The starting design is an 83-residue minibinder that lays a sheet of four strands against its target, a DUF2132 domain-containing protein from Pseudomonadota.

Target sequence: MNQTSKDPLHGKKLADILDELLDYYGGFDGLSREVDIRCFCIDPSVKSSLKFLRTTPWAREKVESLYLYVLRQKAKAAKQAALESENE

Starting design: DDDDVKAGFFNFEGEKMVFVVDFENNKFMFATEKKEATLSGVKISDAPKIAKALLKEFGFEDTPENRAELAEKIVAAYNKILQ

In silico complex, binder last:
């Protein structure tokens, strides 16, 4: 019996997720404040971070959960901006 | 490239330890199912120092025996990654 997937990020590449989070939070300095993963704050790099996340499932889950939060915040901000544009 | 960052693993005190080495930045990353540690600016010759830091971070007793065993496993895993 196949288990129904509960991963709303199915098909989304981890590298793309990390890049979007870095853009949203303004680099590793900002990202490391939002998620407790020490390789993000100790001489961080995209390559080393991806390798760590790919080999450490609980860390990947933390990053994916943060990404879902960011998607919700982006949707909220877009809705607010659209409402403000309509009032002008 | 992928040659600049490599992963391996070893067992210590009944736990599987993931070991990720960033050769470009001299950074060693370690993780278990629940904990992680990252050290930067270190070399494999610092394995005893790395082991001491891991014992503290992962909550193992800091004894000469534990330091020696963990350092030895770090070196072995590192050499295996290089193959």

The binder's V5, A7, V20, D22, M29 and A31 cover the target helix carrying K47, S48, K51 and F52. Binder residues K27, T38 and S40 meet the target's stretch from R38 to D43, while T32, E33 and E36 reach the target's W58. Salt bridges join binder D4 to target K47 and binder E57 to target R38.

All structures and binding effects here are computed, not measured, and may be mistaken. Each step makes its replacements in the incumbent, the best design so far, and is judged against it.

## Step 1: positions 1 and 5

What happens with D to Q at position 1 and V to F at position 5? The binder's D1 only grazes target K47, while V5, in the first strand, rests against target K47, S48 and K51.

Result: Predicted affinity falls sharply, and the starting design stays. The variant has no reliable placement on the target. A phenylalanine ring may be too large for the valine's space, although this step cannot separate the two replacements.

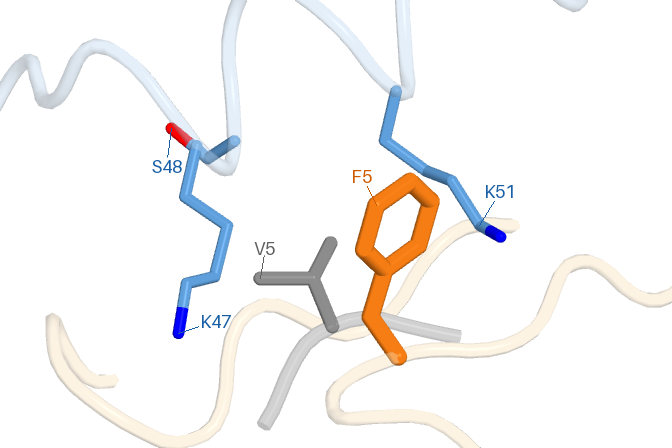
V to F at position 5, overlaid on the incumbent's pose near target K47, S48 and K51, with the old side chain gray, the new one orange and target residues blue. These views use one predicted model apiece and draw its polar contacts as dashes; the text goes by what most predictions agree on, which may be fewer bonds.

## Step 2: position 36

How does E to Y at position 36 fare? This fourth-strand glutamate hydrogen-bonds to the backbone of target R38 and lies against target R38, F52 and W58.

Result: The replacement is predicted to weaken binding greatly and is dropped. No dependable complex emerges. Tyrosine's rigid ring probably cannot follow the slimmer glutamate's path to the target backbone.

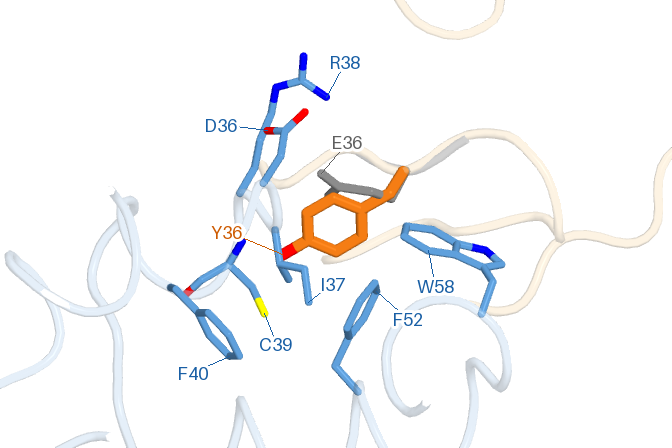
E to Y at position 36, overlaid on the incumbent's pose near target R38, F52 and W58.

## Step 3: position 36

What about E to Q at position 36? An amide takes the place of the carboxylate that bonds to the backbone of target R38, beside target F52 and W58.

Result: Predicted affinity rises, and this variant becomes the incumbent. Binder Q36 hydrogen-bonds to the backbone of both D36 and R38 of the target and touches its I37, R38 and W58, though no longer F52. Elsewhere, binder V18 gains contact with target T55, and binder N25 eases away from target D43. Glutamine keeps glutamate's shape but can donate hydrogen bonds as well as accept them, which likely suits a stretch of exposed backbone.

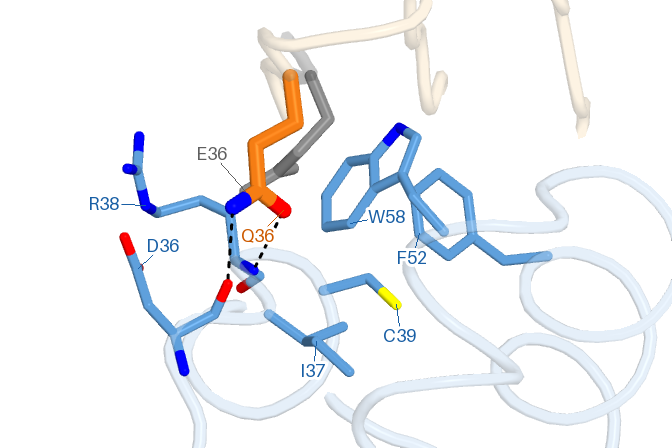
E to Q at position 36, with target D36, I37, R38 and W58.

## Step 4: positions 2 and 7

What follows from D to G at position 2 and A to G at position 7? The binder's D2 just brushes target K47, and A7 sets its methyl group against target K51.

Result: The pair is predicted to weaken binding severely and is discarded. The binding arrangement becomes uncertain. Glycine at position 7 removes a contact and may loosen the first strand, but position 2 could share the responsibility.

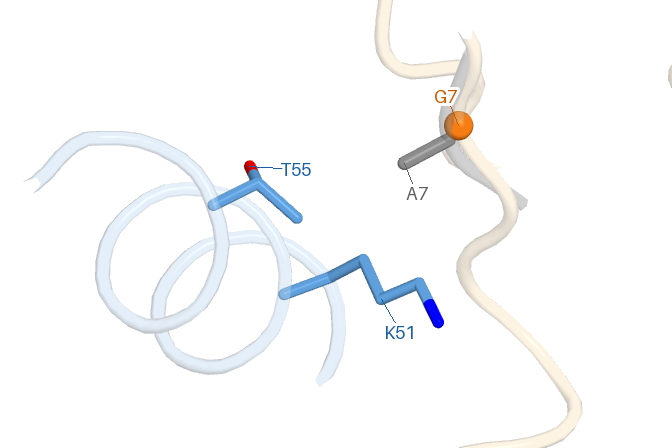
A to G at position 7, overlaid on the incumbent's pose near target K51 and T55.

## Step 5: position 34

Does K to R at position 34 matter? This loop lysine has only a glancing contact with target W58.

Result: Predicted affinity is about the same, so the lysine stays. Arginine is just as peripheral, and exchanging one long, positive side chain for another probably gives the target little to notice.

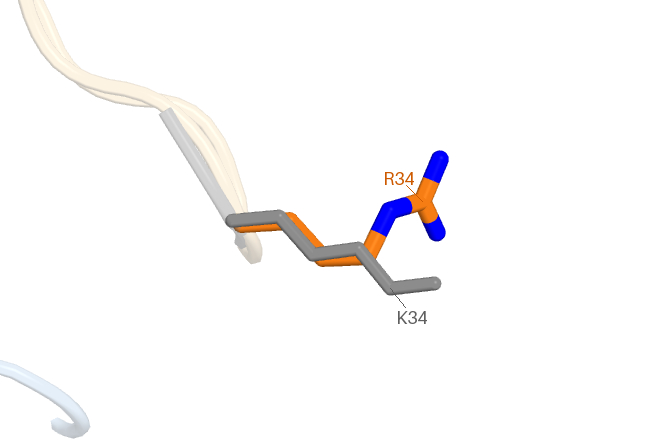
K to R at position 34, with no target residue near enough to draw.

## Step 6: position 20

What does V to A at position 20 do? In the second strand, the binder's valine nestles against target K51 and F52.

Result: A steep fall in predicted affinity rules it out, and the variant finds no trustworthy position on the target. Valine's nonpolar branches likely fit the lysine's hydrocarbon stem and the phenylalanine ring, where alanine would leave a gap.

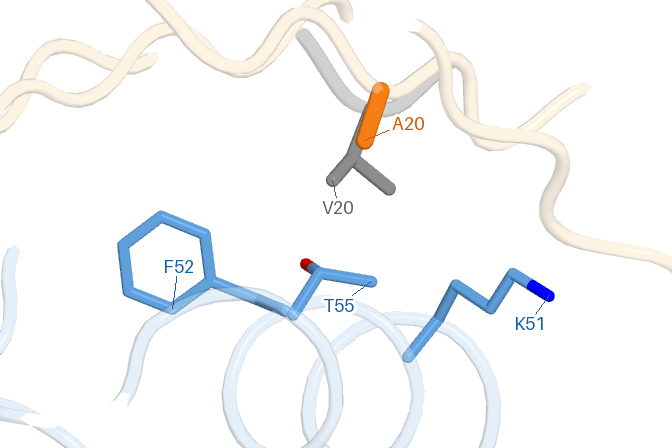
V to A at position 20, overlaid on the incumbent's pose near target K51, F52 and T55.

## Step 7: position 32

How does the design respond to T to M at position 32? This loop threonine hydrogen-bonds through its backbone to target W58.

Result: Predicted affinity drops far, with no well-defined complex, and T32 is retained. The contacts do not explain this, since methionine has the same backbone atoms. Threonine may help shape the loop.

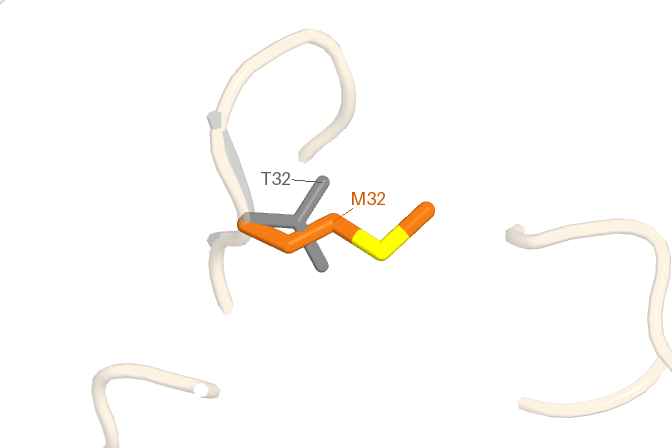
T to M at position 32, overlaid on the incumbent's pose, with no target residue close enough to show.

## Step 8: position 18

What comes of V to A at position 18? In the incumbent, this second-strand valine leans on target T55.

Result: Alanine is predicted to weaken binding greatly and is not kept. How the variant would dock is unclear. The shorter side chain may fail to reach the threonine, and it also favors a strand less than valine does.

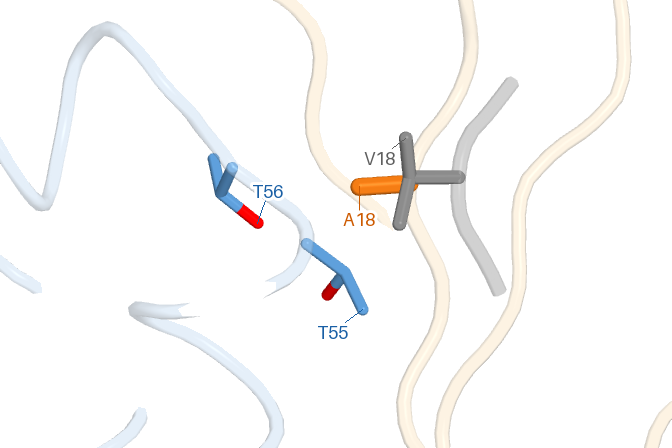
V to A at position 18, with target T55 and T56.

## Step 9: position 27

What is the effect of K to S at position 27? From the third strand, the binder's lysine lies along target D43 and hydrogen-bonds to that residue's backbone and to target S48.

Result: Predicted affinity plunges, so K27 remains. No credible bound arrangement is found. Serine can form hydrogen bonds, but it is probably too short to bridge these partners, and it brings no positive charge to the acidic loop.

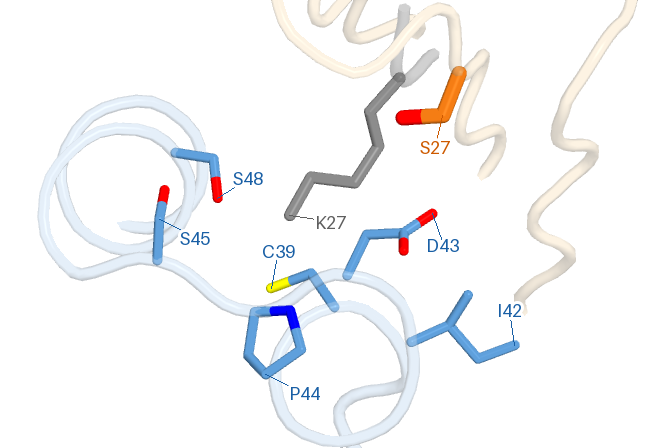
K to S at position 27, with target I42, D43 and S48.

## Step 10: position 30

And F to W at position 30? This third-strand phenylalanine of the binder makes only marginal contact with target F52.

Result: Binding is predicted to be essentially unchanged, and the incumbent stands. Tryptophan stays equally marginal, although binder K27 picks up a hydrogen bond to the backbone of target C39. Side chains alternate sides along a strand, so with binder M29 and A31 facing the target, the larger ring probably points away.

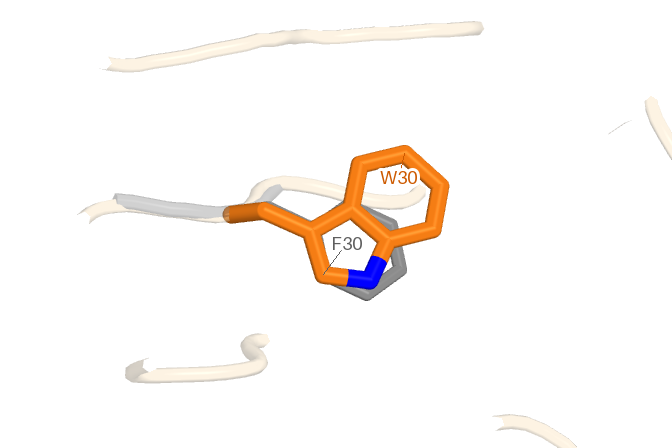
F to W at position 30, with no target residue within drawing range.

## Step 11: positions 1 and 38

What do D to Q at position 1 and T to A at position 38 do together? The binder's D1 now has no steady partner. Its T38 sits against target R38, C39 and I42 and hydrogen-bonds to the backbone of C39.

Result: Predicted affinity holds roughly level, and neither replacement is adopted. Binder Q1 skims target K47, while A38 still meets target R38 and I42 but loses C39. The threonine's hydrogen bond therefore seems dispensable. Tolerance of Q1 here also points toward the phenylalanine as the problem in step 1.

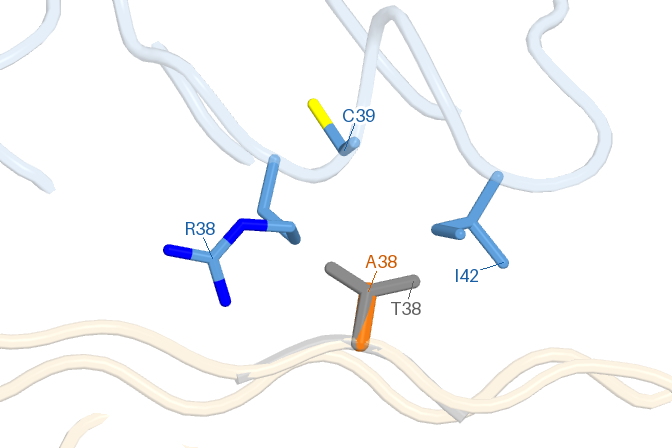
T to A at position 38, with target R38, C39 and I42.

## Step 12: positions 5 and 22

How do V to W at position 5 and D to T at position 22 fare? Binder V5 contacts target K47, S48 and K51, and binder D22 adjoins target S48.

Result: Together they are predicted to weaken binding drastically, and both are set aside. The variant cannot be placed with any assurance. As in step 1, a large ring at position 5 may crowd the target helix, but a contribution from position 22 cannot be excluded.

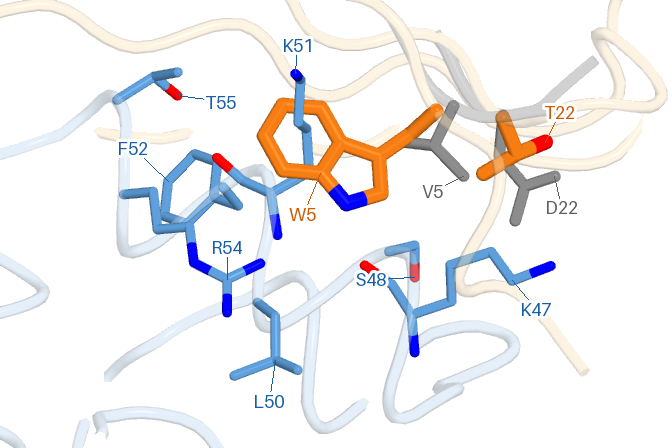
V to W at position 5 and D to T at position 22, overlaid on the incumbent's pose near target K47, S48 and K51.

## Step 13: position 18

What about V to L at position 18? The binder valine that rests on target T55 gives way to a side chain one carbon larger.

Result: Predicted affinity falls a long way, no settled complex appears, and valine stays. With alanine also disfavored, being nonpolar seems insufficient here. Valine's size and its branching next to the backbone likely suit both the strand and the space beside target T55.

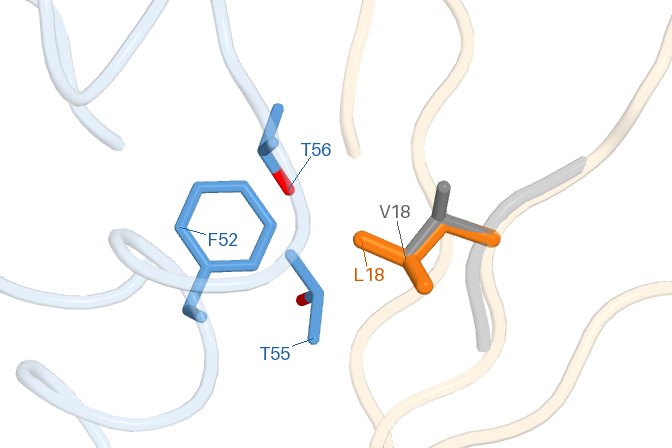
V to L at position 18, with target F52, T55 and T56.

## Step 14: positions 25 and 38

What happens with N to R at position 25 and T to V at position 38? The binder's loop residue N25 hardly reaches target D43. Its T38 contacts target R38, C39 and I42, with a hydrogen bond to the C39 backbone.

Result: The pair is predicted to strengthen binding, and both enter the incumbent. Binder R25 forms a salt bridge with target D43 and lies against D43 and S45. Binder V38 gives up the hydrogen bond but keeps the threonine's neighbors. Arginine's reach and charge plausibly suit the acidic loop, and valine the nonpolar patch at target C39 and I42, but neither can be credited alone.

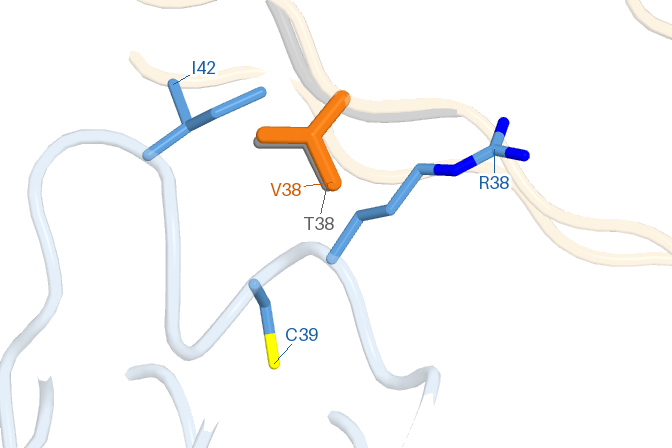
T to V at position 38, with target R38, C39 and I42.

## Step 15: position 1

Does D to S at position 1 make a difference? The aspartate at the binder's tip has no lasting contact with the target.

Result: There is no appreciable change in predicted affinity, and D1 is kept. Serine only flicks past target K47. This end of the chain is probably too mobile to contribute much.

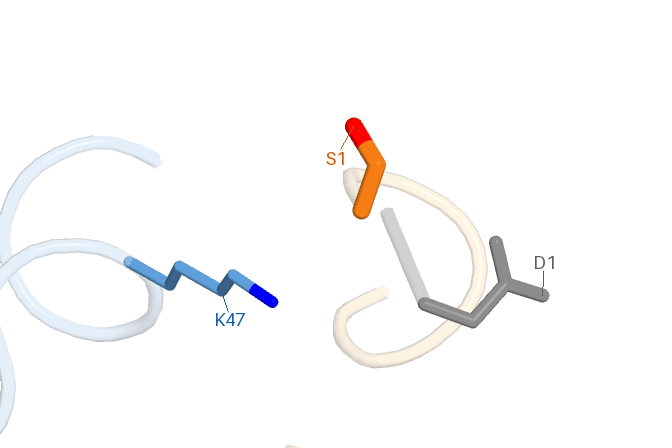
D to S at position 1, with target K47.

## Step 16: position 20

How does V to Q at position 20 turn out? A longer, polar side chain replaces the binder valine lying against target K51 and F52.

Result: Predicted affinity falls heavily, and the variant is rejected. Binder Q20 still touches target F52 and hydrogen-bonds to target T55, and binder R25 gains a hydrogen bond to target S45. However, position 20 loses target K51, and binder V18 loses target T55. As with alanine, the likely cost is valine's close nonpolar fit, which the new hydrogen bonds do not repay.

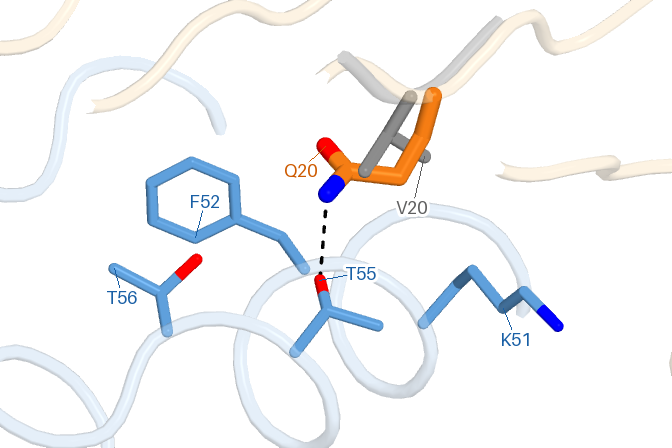
V to Q at position 20, with target K51, F52 and T55.

## Step 17: position 33

What does E to R at position 33 bring? It reverses the charge of a binder loop residue whose backbone hydrogen-bonds to target W58.

Result: The reversal leaves predicted affinity much as it was and is not carried forward. Binder R33 loses the hydrogen bond and keeps only faint contact with the tryptophan. Neither that bond nor the charge appears decisive.

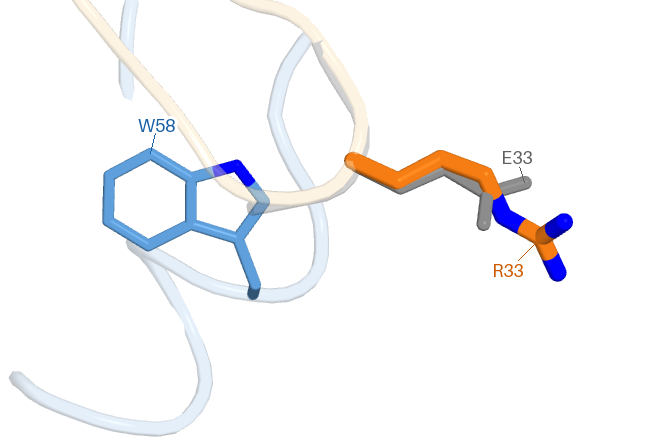
E to R at position 33, with target W58.

## Step 18: position 8

What follows from G to Q at position 8? This first-strand glycine of the binder makes no consistent contact with the target.

Result: Glutamine is predicted to strengthen binding and joins the incumbent. It has no steady target partner either, so the contacts offer no explanation. Replacing a flexible glycine may firm up the strand that presents binder V5 and A7.

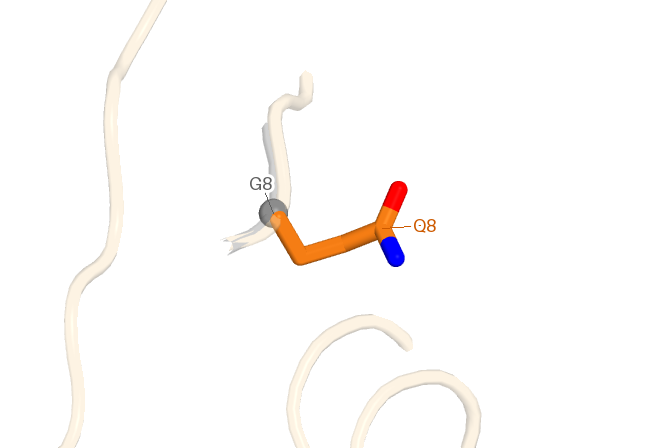
G to Q at position 8, with no target residue near enough to appear.

## Step 19: position 7

What is the effect of A to W at position 7? The binder's alanine sits directly against target K51.

Result: A large fall in predicted affinity leaves the incumbent in place, and the variant has no convincing bound position. Tryptophan probably overfills the space. Together with the glycine-containing variant of step 4, this suggests that a methyl group is close to the size this spot accepts.

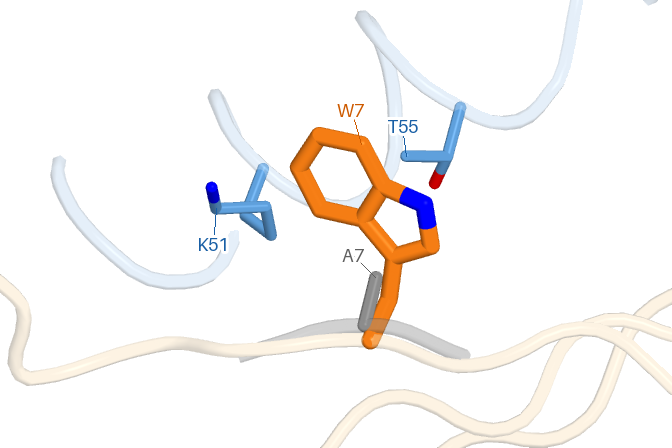
A to W at position 7, overlaid on the incumbent's pose near target K51 and T55.

## What this target wants

The best design overall comes from step 18. It carries G to Q at position 8, N to R at position 25, E to Q at position 36 and T to V at position 38. Its interface is modelled with confidence, and its predicted affinity is far above that of the start.

Final design: DDDDVKAQFFNFEGEKMVFVVDFERNKFMFATEKKQAVLSGVKISDAPKIAKALLKEFGFEDTPENRAELAEKIVAAYNKILQ

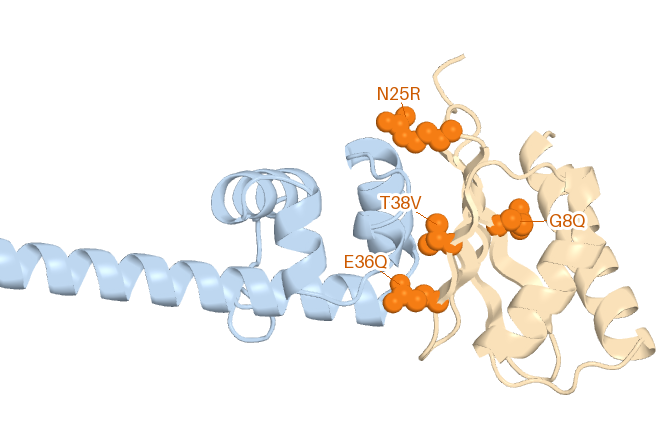
The final complex, with the target pale blue, the binder pale orange and side chains that differ from the start as orange spheres.

The predictions favor a close-fitting, largely nonpolar sheet against the target helix from K47 to T55. That means valine at binder positions 5, 18 and 20 and alanine at 7, although position 5 is only ever changed alongside another. Binder F9, M29 and A31 also line this face but are untested. Glutamine is preferred to glycine at position 8, perhaps for the strand's own sake.

Around that core, the predictions favor polar side chains that can reach their partners. Binder Q36 bonds to the backbone of target D36 and R38, and binder K27 links the backbone of target I42 and D43 with S48. Binder R25, beside target D43, and V38, beside target C39 and I42, are favored as a pair. Threonine is worth keeping at binder position 32, next to target W58, while positions 1, 30, 33 and 34 tolerate the replacements tried.

The predictions argue against large rings at binder positions 5, 7 and 36, against shortening the side chains at 18, 20 and 27, and against giving up the fit of valine at 18 or 20 for extra size or an added hydrogen bond.